The surface that the nanobody covered on its target, a nucleotidyltransferase family protein from Chloroflexota, centred on a helix with exposed aromatic and methionine side chains, bordered by loops and acidic residues.

Target sequence: MAYNDIRAAQIEWSAESILDFLRQNRDTLRNMGVKKIGLFGSYVRGEQHSNSDIDLLFSMENMTFVRWMDVWNFLEDHFGSPVDLVPEQDLRIELRPLVLPEVRYVEGL

Starting nanobody: QVQLQESGGGLVQPGGSLRLSCAASGSVSSIKFMGWYRQPPGKQREWVATIFKDGFTMYADSVKGRFAISRDNAKNTVYLQMNDLKPEDTAVYYCNARLHRSESWGQGTQVTVSS

This is the structural model for those sequences.
Amino acid sequence: MAYNDIRAAQIEWSAESILDFLRQNRDTLRNMGVKKIGLFGSYVRGEQHSNSDIDLLFSMENMTFVRWMDVWNFLEDHFGSPVDLVPEQDLRIELRPLVLPEVRYVEGL
Amino acid sequence: QVQLQESGGGLVQPGGSLRLSCAASGSVSSIKFMGWYRQPPGKQREWVATIFKDGFTMYADSVKGRFAISRDNAKNTVYLQMNDLKPEDTAVYYCNARLHRSESWGQGTQVTVSS
Repeated sequence: MAYNDIRAAQIEWSAESILDFLRQNRDTLRNMGVKKIGLFGSYVRGEQHSNSDIDLLFSMENMTFVRWMDVWNFLEDHFGSPVDLVPEQDLRIELRPLVLPEVRYVEGL
Repeated sequence: QVQLQESGGGLVQPGGSLRLSCAASGSVSSIKFMGWYRQPPGKQREWVATIFKDGFTMYADSVKGRFAISRDNAKNTVYLQMNDLKPEDTAVYYCNARLHRSESWGQGTQVTVSS
């Protein structure tokens, strides 16, 4: 099989397709220690443009840099787009009133 | 492309301090996070500390409380302040910058802690 670099082919993501991908991968995310994950930012508001980061708010059990990086790599590899993976406790205090009301979490983690 | 240049390594006695610098150039706006790794003699490279774009920091257990990572955004430079140095901190220290699906490494700077 000739494996082409499919990474160059951009996928047009939307709030719904991002959430569907996360739902389809709940078992993988759970196995990496993810407890909660949700979409916020321009994608959840339908205001994204072609170079927008996919903004995800998450929590994980026993977080370390290595474990954070595993989740981040998994997401960036599969979305093929830049991902901003933010731990809930690291969400800046001034941003919380804007982010928390809009975040759409994936169920069943 | 991002280029990294480390400096500040050297020979220091136990209990001493050193400050490492890592200057980034090139496509610096694309950097997601930067950090330091080290390779002790005869051992594999190991993670030391990371600073994220928003200023959040993480440290390996072996250096917590002794090392501090910081950043000067105007100079695109990350620092590693190393205090209370011990012989086991002897290593080549490497700066790393992570981008979307790529990364850059510096050439390394030697830190030797010797009595």

Residues are numbered sequentially along each chain, without an antibody numbering scheme. At the start, binder Phe33 in CDR1 lay against Phe65, Trp68, Met69 and Trp72 of the target helix, while framework Trp47 and CDR2 residues Thr50, Phe52 and Met58 gathered around Phe65. CDR3 reached target Asn73, Glu76 and the loop beyond. All structures and effects described here were predicted by modelling, and none was tested in an experiment. Each mutant was built on and compared with the best design so far, called the reference.

The mutant p.Phe33Ile/p.Arg98Ser came out far behind in the prediction. Binder Phe33 had covered the hydrophobic face of the helix, and Arg98 in CDR3 had rested on target Trp72 while hydrogen-bonding to Asn73. No reliable pose was found with the smaller side chains, and the loss could not be divided between them.

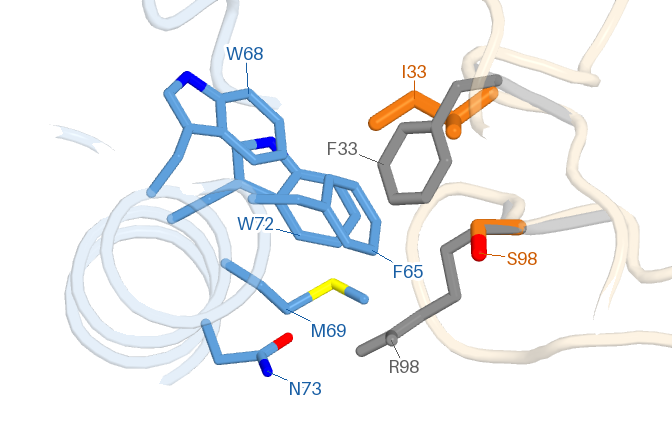
The p.Phe33Ile/p.Arg98Ser mutant laid onto the reference pose near target Phe65, Trp68, Met69, Trp72 and Asn73, with old side chains gray, new ones orange and target residues blue. Dashes in these pictures mark polar contacts in a single prediction; the text follows the consensus of the predictions, so the two can differ.

The substitution p.Arg101Trp in CDR3 was predicted to weaken binding. The arginine had only grazed target Glu76, Asp77 and Gly80, yet the tryptophan mutant could not be placed with confidence. A positive charge may have suited this acidic edge better than a bulky neutral ring.

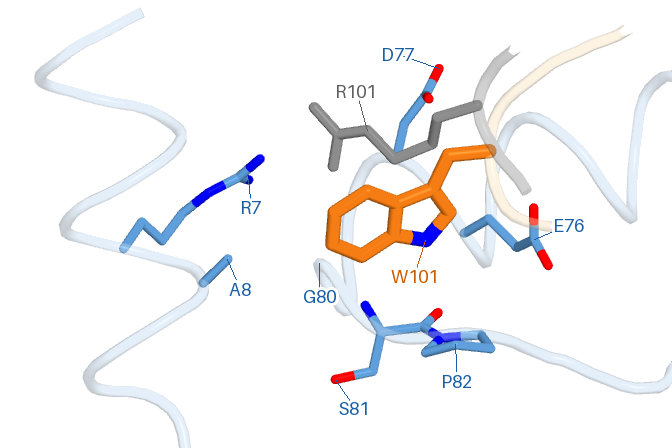
The p.Arg101Trp substitution near target Glu76, Asp77 and Gly80.

With p.Phe33Ile/p.Arg101Pro, predicted binding was greatly reduced, and the pose was uncertain. Isoleucine again replaced the ring that lay on the target helix, while proline removed a charge and would have constrained the CDR3 backbone. Either could have been responsible.

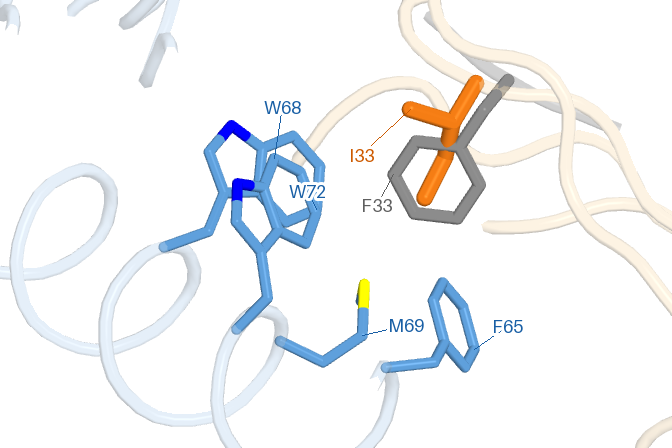
The p.Phe33Ile substitution beside target Phe65, Trp68, Met69 and Trp72.

On its own, p.Arg98Asn was computed to be strongly unfavorable, leaving no dependable pose. Asparagine can form hydrogen bonds, but it was probably too short to lie along target Trp72 and reach Asn73 as arginine had.

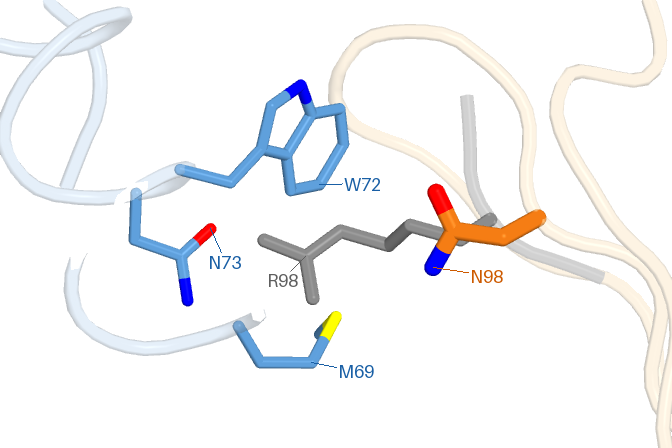
The p.Arg98Asn substitution near target Met69, Trp72 and Asn73.

The pair p.Lys32Ser/p.Arg101Lys was predicted to strengthen binding. In CDR1, Ser32 kept the contact with target Trp72 but gave up the salt bridge from Lys32 to target Asp53. The pose shifted, and the binder's Lys53 in CDR2 took over that bridge. Lys101 formed another with target Asp77, while binder His100 traded contact with Pro82 for Gly80. The added charge pairing may explain the gain, although neither substitution was tried alone. Both were carried into the new reference.

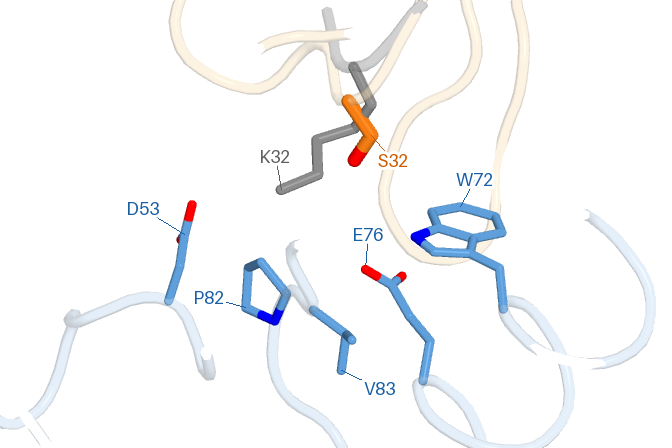
The p.Lys32Ser substitution near target Asp53, Trp72 and Glu76.

The CDR2 mutant p.Phe52Val/p.Phe56Leu came out behind in the prediction. Leu56 still touched target Pro87 and Asp90, as the phenylalanine had, but Val52 reached only Trp68, where Phe52 had also met Phe65. That lost aromatic contact was a plausible cause, though a cost at position 56 could not be excluded.

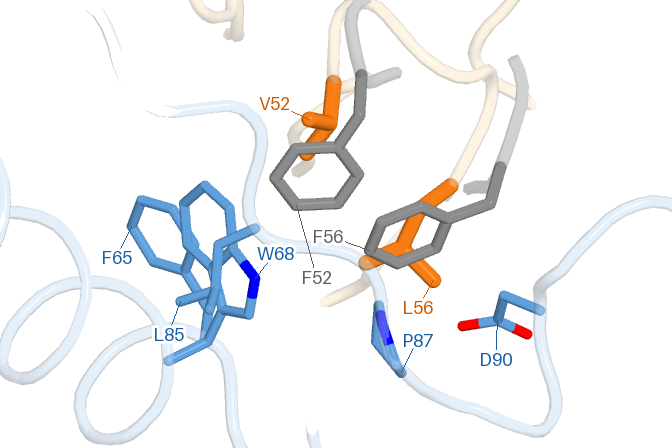
The p.Phe52Val/p.Phe56Leu substitutions near target Phe65, Trp68, Pro87 and Asp90.

Predicted binding was reduced by p.Phe33Tyr. The new ring stayed against target Phe65, Trp68 and Trp72 but lost Met69. Tyrosine adds only a hydroxyl, which suggested that this nonpolar site had little room for extra length or a polar tip.

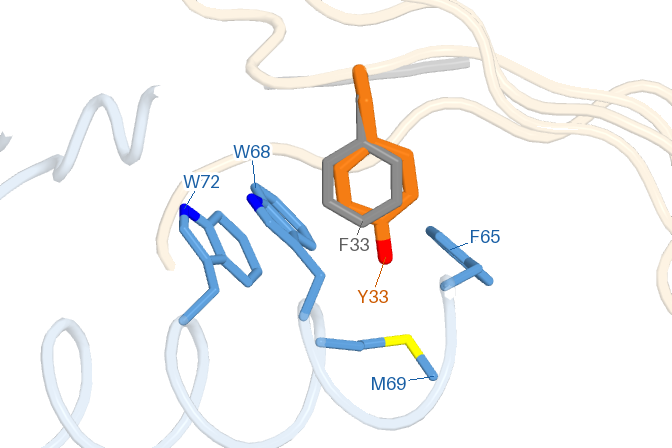
The p.Phe33Tyr substitution among target Phe65, Trp68, Met69 and Trp72.

The substitution p.Arg98Gly was computed to be unfavorable. Without a side chain, the position lost its hydrogen bond to target Asn73 and scarcely met Trp72, again pointing to a need for reach. The contacts did not explain why glycine cost less than asparagine had in the earlier reference.

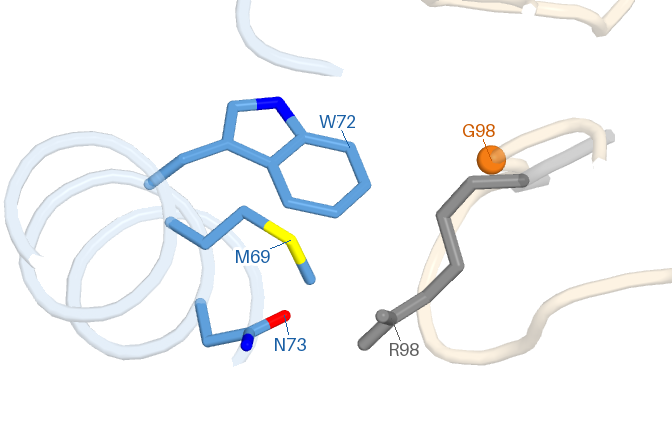
The p.Arg98Gly substitution near target Met69, Trp72 and Asn73.

For p.Phe33Val, predicted binding was sharply reduced and no trustworthy pose emerged. Valine is hydrophobic, but its small, branched side chain presumably could not span the target helix from Phe65 to Trp72. Shape and size seemed to matter here as well as nonpolar character.

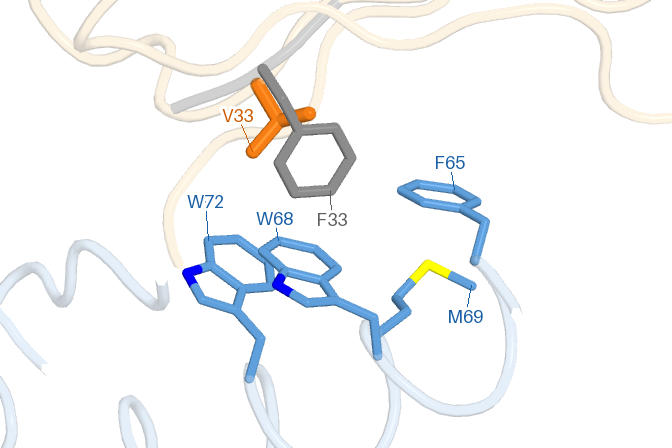
The p.Phe33Val substitution facing target Phe65, Trp68, Met69 and Trp72.

The mutant p.Lys53Ile/p.His100Leu came out well behind in the prediction, with its placement unresolved. Binder Lys53 had paired with target Asp53, and His100 had hydrogen-bonded to Glu76 while lying against Gly80 and Ser81. Aliphatic side chains could supply neither polar interaction, but which substitution mattered more was unclear.

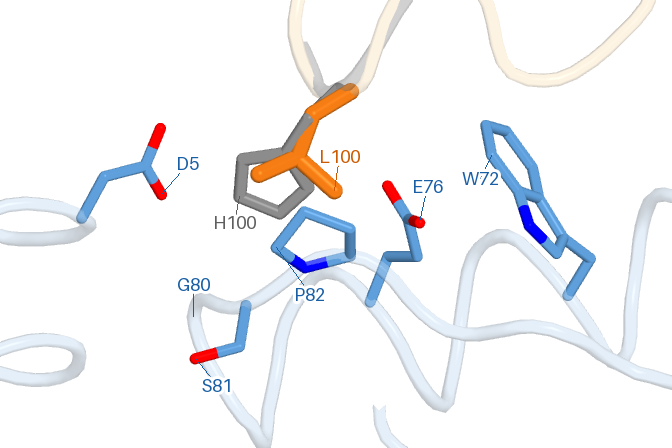
The p.His100Leu substitution, laid onto the reference pose, near target Glu76, Gly80, Ser81 and Pro82.

Combining p.Thr50Tyr/p.Arg98Gly was predicted to weaken binding greatly, and no pose was convincing. Binder Thr50 had sat against target Phe65, and Arg98 against Trp72 and Asn73. Because p.Arg98Gly alone had cost less in the same reference, tyrosine probably added to the damage, perhaps by crowding Phe65.

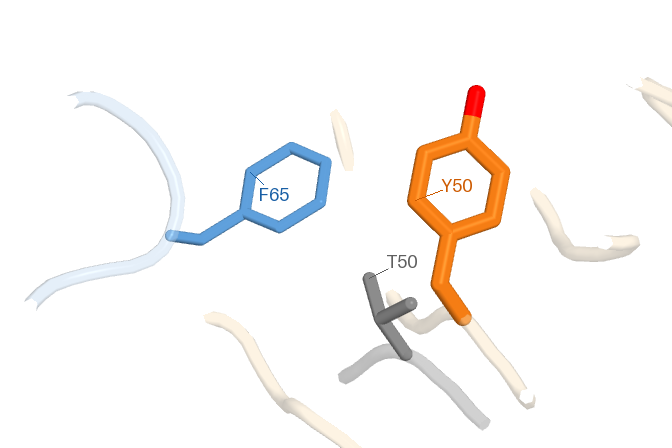
The p.Thr50Tyr substitution beside target Phe65.

The pair p.Phe56Thr/p.Lys101Ile was computed to be highly unfavorable and could not be positioned reliably. It removed both the ring that touched target Pro87 and Asp90 and the charge that paired with Asp77. Two separate edges of the interface had changed, so neither could be singled out.

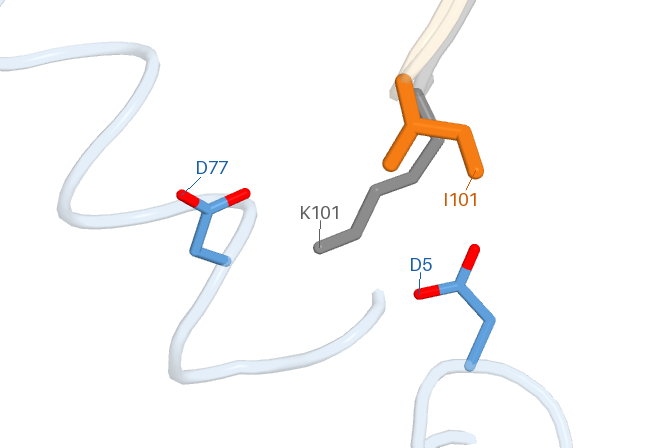
The p.Lys101Ile substitution, laid onto the reference pose, near target Asp5 and Asp77.

With p.Leu99Ile in CDR3, predicted binding was essentially unchanged. Leucine had only brushed target Trp72, isoleucine made no consistent contact, and the neighboring His100 lost its contact with target Ser81. Position 99 appeared to contribute little directly, and the reference kept leucine.

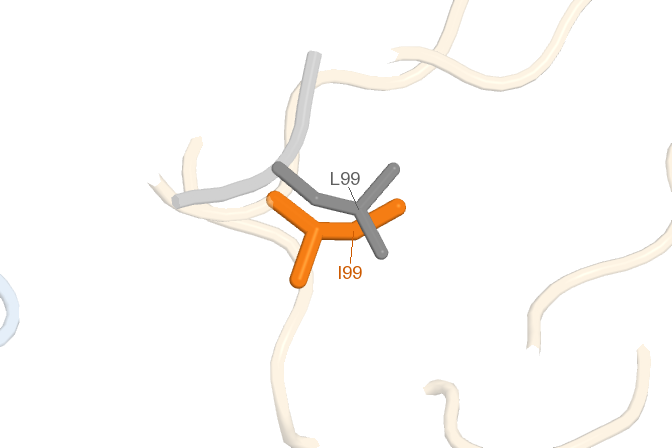
The p.Leu99Ile substitution, with no target residue close enough to be drawn.

Predicted binding was improved by p.Phe56Trp. The indole retained the contacts with target Pro87 and Asp90 and also reached Trp68. The larger ring apparently bridged the gap between the strand carrying Pro87 and the central helix. Trp56 became part of the reference.

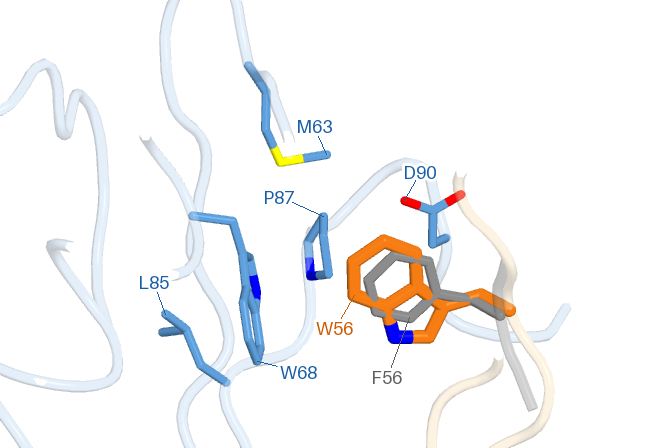
The p.Phe56Trp substitution near target Trp68, Pro87 and Asp90.

The mutant p.Ser32Leu/p.Trp56Leu came out far behind in the prediction. Leu32 settled against target Trp72, which serine by then touched only lightly, but Leu56 lost Trp68 and Pro87 and kept just Asp90. The salt bridge from binder Lys53 to target Asp53 also disappeared, as did the contact of His100 with Gly80. The one firmer contact evidently did not offset these losses.

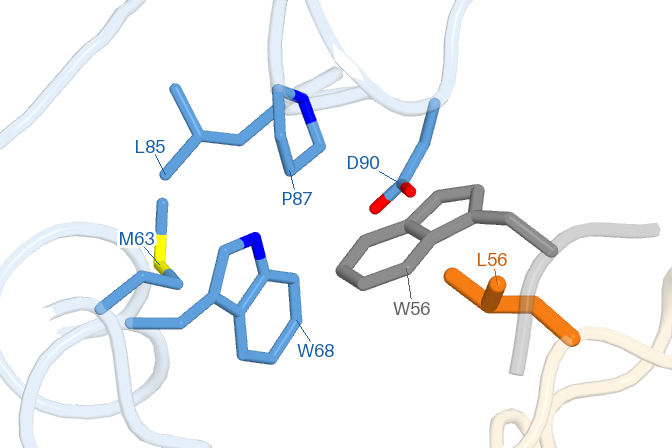
The p.Trp56Leu substitution near target Trp68, Pro87 and Asp90.

Introducing p.Phe33Asp/p.Leu99Asp was predicted to weaken binding severely, and left the pose in doubt. Asp33 replaced the ring on the target's hydrophobic helix face, where burying a carboxylate would be costly. That was the likelier cause, since Leu99 had hardly touched Trp72, but Asp99 also added negative charge near an acidic surface.

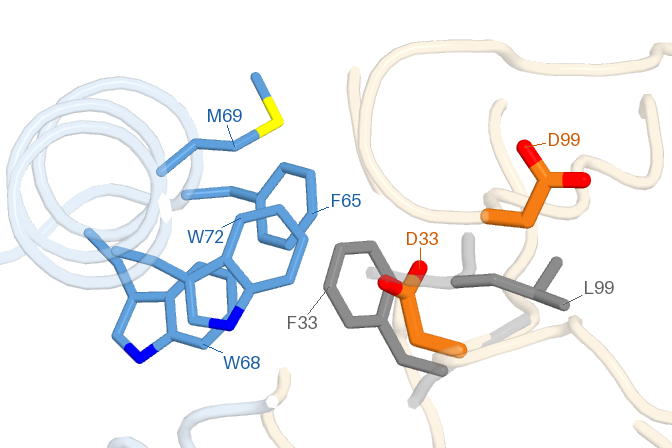
The p.Phe33Asp/p.Leu99Asp substitutions near target Phe65, Trp68, Met69 and Trp72.

For p.Phe33Leu/p.Phe52Tyr, predicted binding was much reduced, with no credible pose. Both binder phenylalanines had contacted target Phe65 and Trp68. Losing one ring and adding a hydroxyl to the other may have disturbed this shared aromatic cluster, though their effects were not separated.

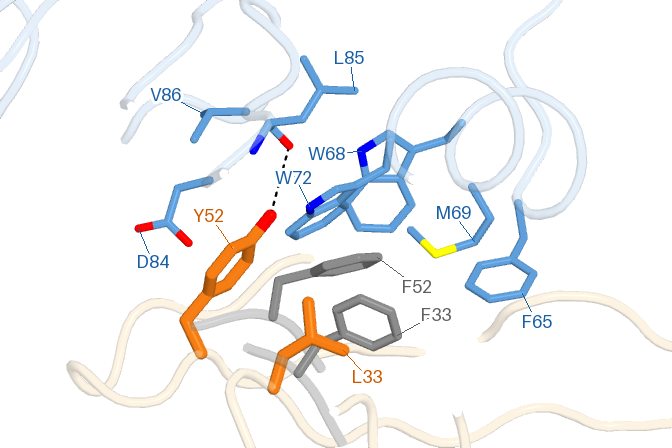
The p.Phe33Leu/p.Phe52Tyr substitutions near target Phe65, Trp68, Met69 and Trp72.

The pair p.Asp54Leu/p.His100Phe came out far ahead in the prediction. In CDR2, Asp54 had merely skimmed target Val86 and Arg92, whereas Leu54 found a nonpolar partner in Phe40. Phe100 gave up the histidine's hydrogen bonds to target Glu76 and the Gly80 backbone, but lay against Glu76, Gly80, Ser81 and now Pro82. Those hydrogen bonds were therefore dispensable in this combination, and added nonpolar contact probably drove the gain. Both substitutions entered the reference, their individual shares unknown.

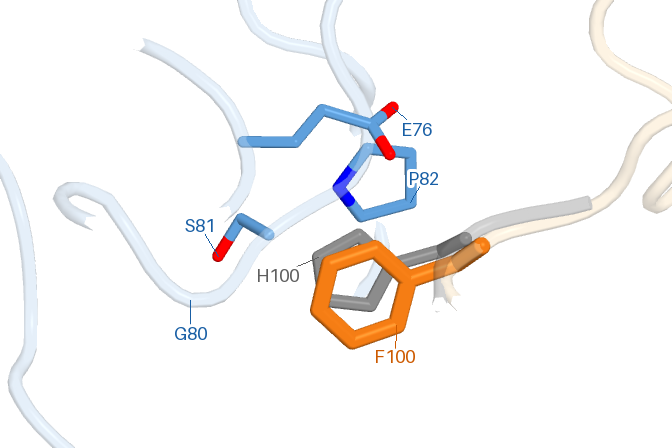
The p.His100Phe substitution beside target Glu76, Gly80, Ser81 and Pro82.

The mutant p.Phe33Leu/p.Leu54Ile was computed to be strongly unfavorable. Binder Phe33, which in this reference contacted target Trp68, Met69 and Trp72, gave way to a leucine that kept only Trp68. Ile54 met Val86 instead of Phe40, and binder Met58 lost target Met63. New contacts from Ser32 to Trp72 and from Arg98 to Met69 did not appear to compensate.

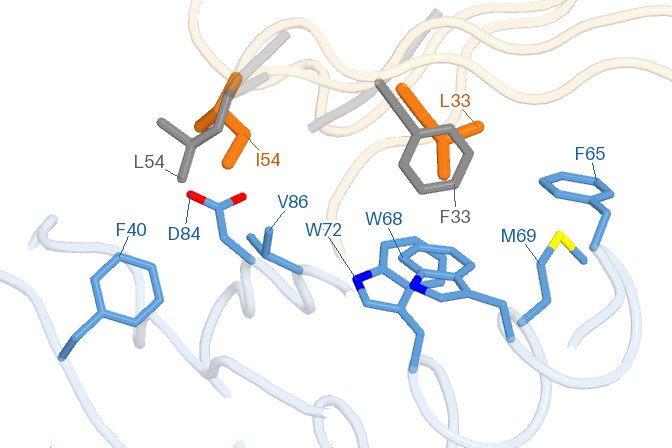
The p.Phe33Leu/p.Leu54Ile substitutions near target Phe40, Trp68, Met69, Trp72 and Val86.

The best design overall was thus p.Lys32Ser/p.Asp54Leu/p.Phe56Trp/p.His100Phe/p.Arg101Lys. It came out far ahead of the starting nanobody in the prediction, and its interface was modelled with confidence.

Final nanobody: QVQLQESGGGLVQPGGSLRLSCAASGSVSSISFMGWYRQPPGKQREWVATIFKLGWTMYADSVKGRFAISRDNAKNTVYLQMNDLKPEDTAVYYCNARLFKSESWGQGTQVTVSS

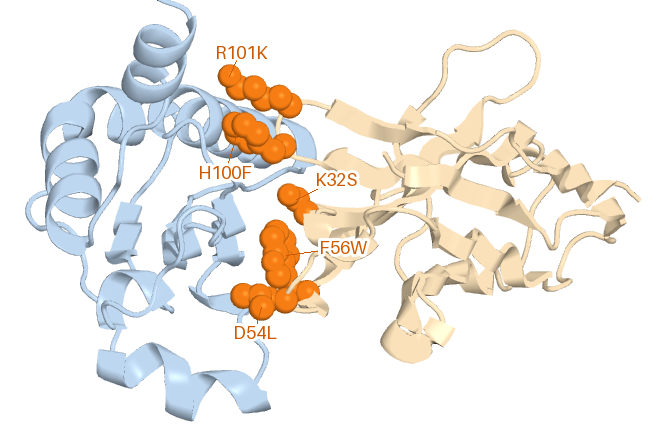
The whole final complex, with the target pale blue, the binder pale orange and the side chains that differ from the start shown as orange spheres.

The predictions favored a binder that covered the target helix with aromatic rings and long side chains. Binder position 33 needed phenylalanine against Trp68, Met69 and Trp72, and even tyrosine fell short. Position 98 favored arginine, which could lie on Trp72 and hydrogen-bond to Asn73. Binder Trp47, Thr50, Phe52 and Met58 surrounded target Phe65, although Trp47 and Met58 were never varied and the other two changed only in pairs.

Around that core, tryptophan was favored at binder position 56, spanning target Trp68, Val86, Pro87 and Asp90. Leu54 against target Phe40 and Phe100 against the Gly80 to Pro82 loop were favored together. Binder Lys53 supplied a salt bridge to target Asp53. Ser32 and Lys101 also helped as a pair, though neither was among the final design's main contacts. The changes to avoid, according to the predictions, were replacing Phe33 or shortening Arg98, and, on less direct evidence, shrinking the rings at 52 and 56, adding bulk at 50, or removing the positive charges at 53 and 101.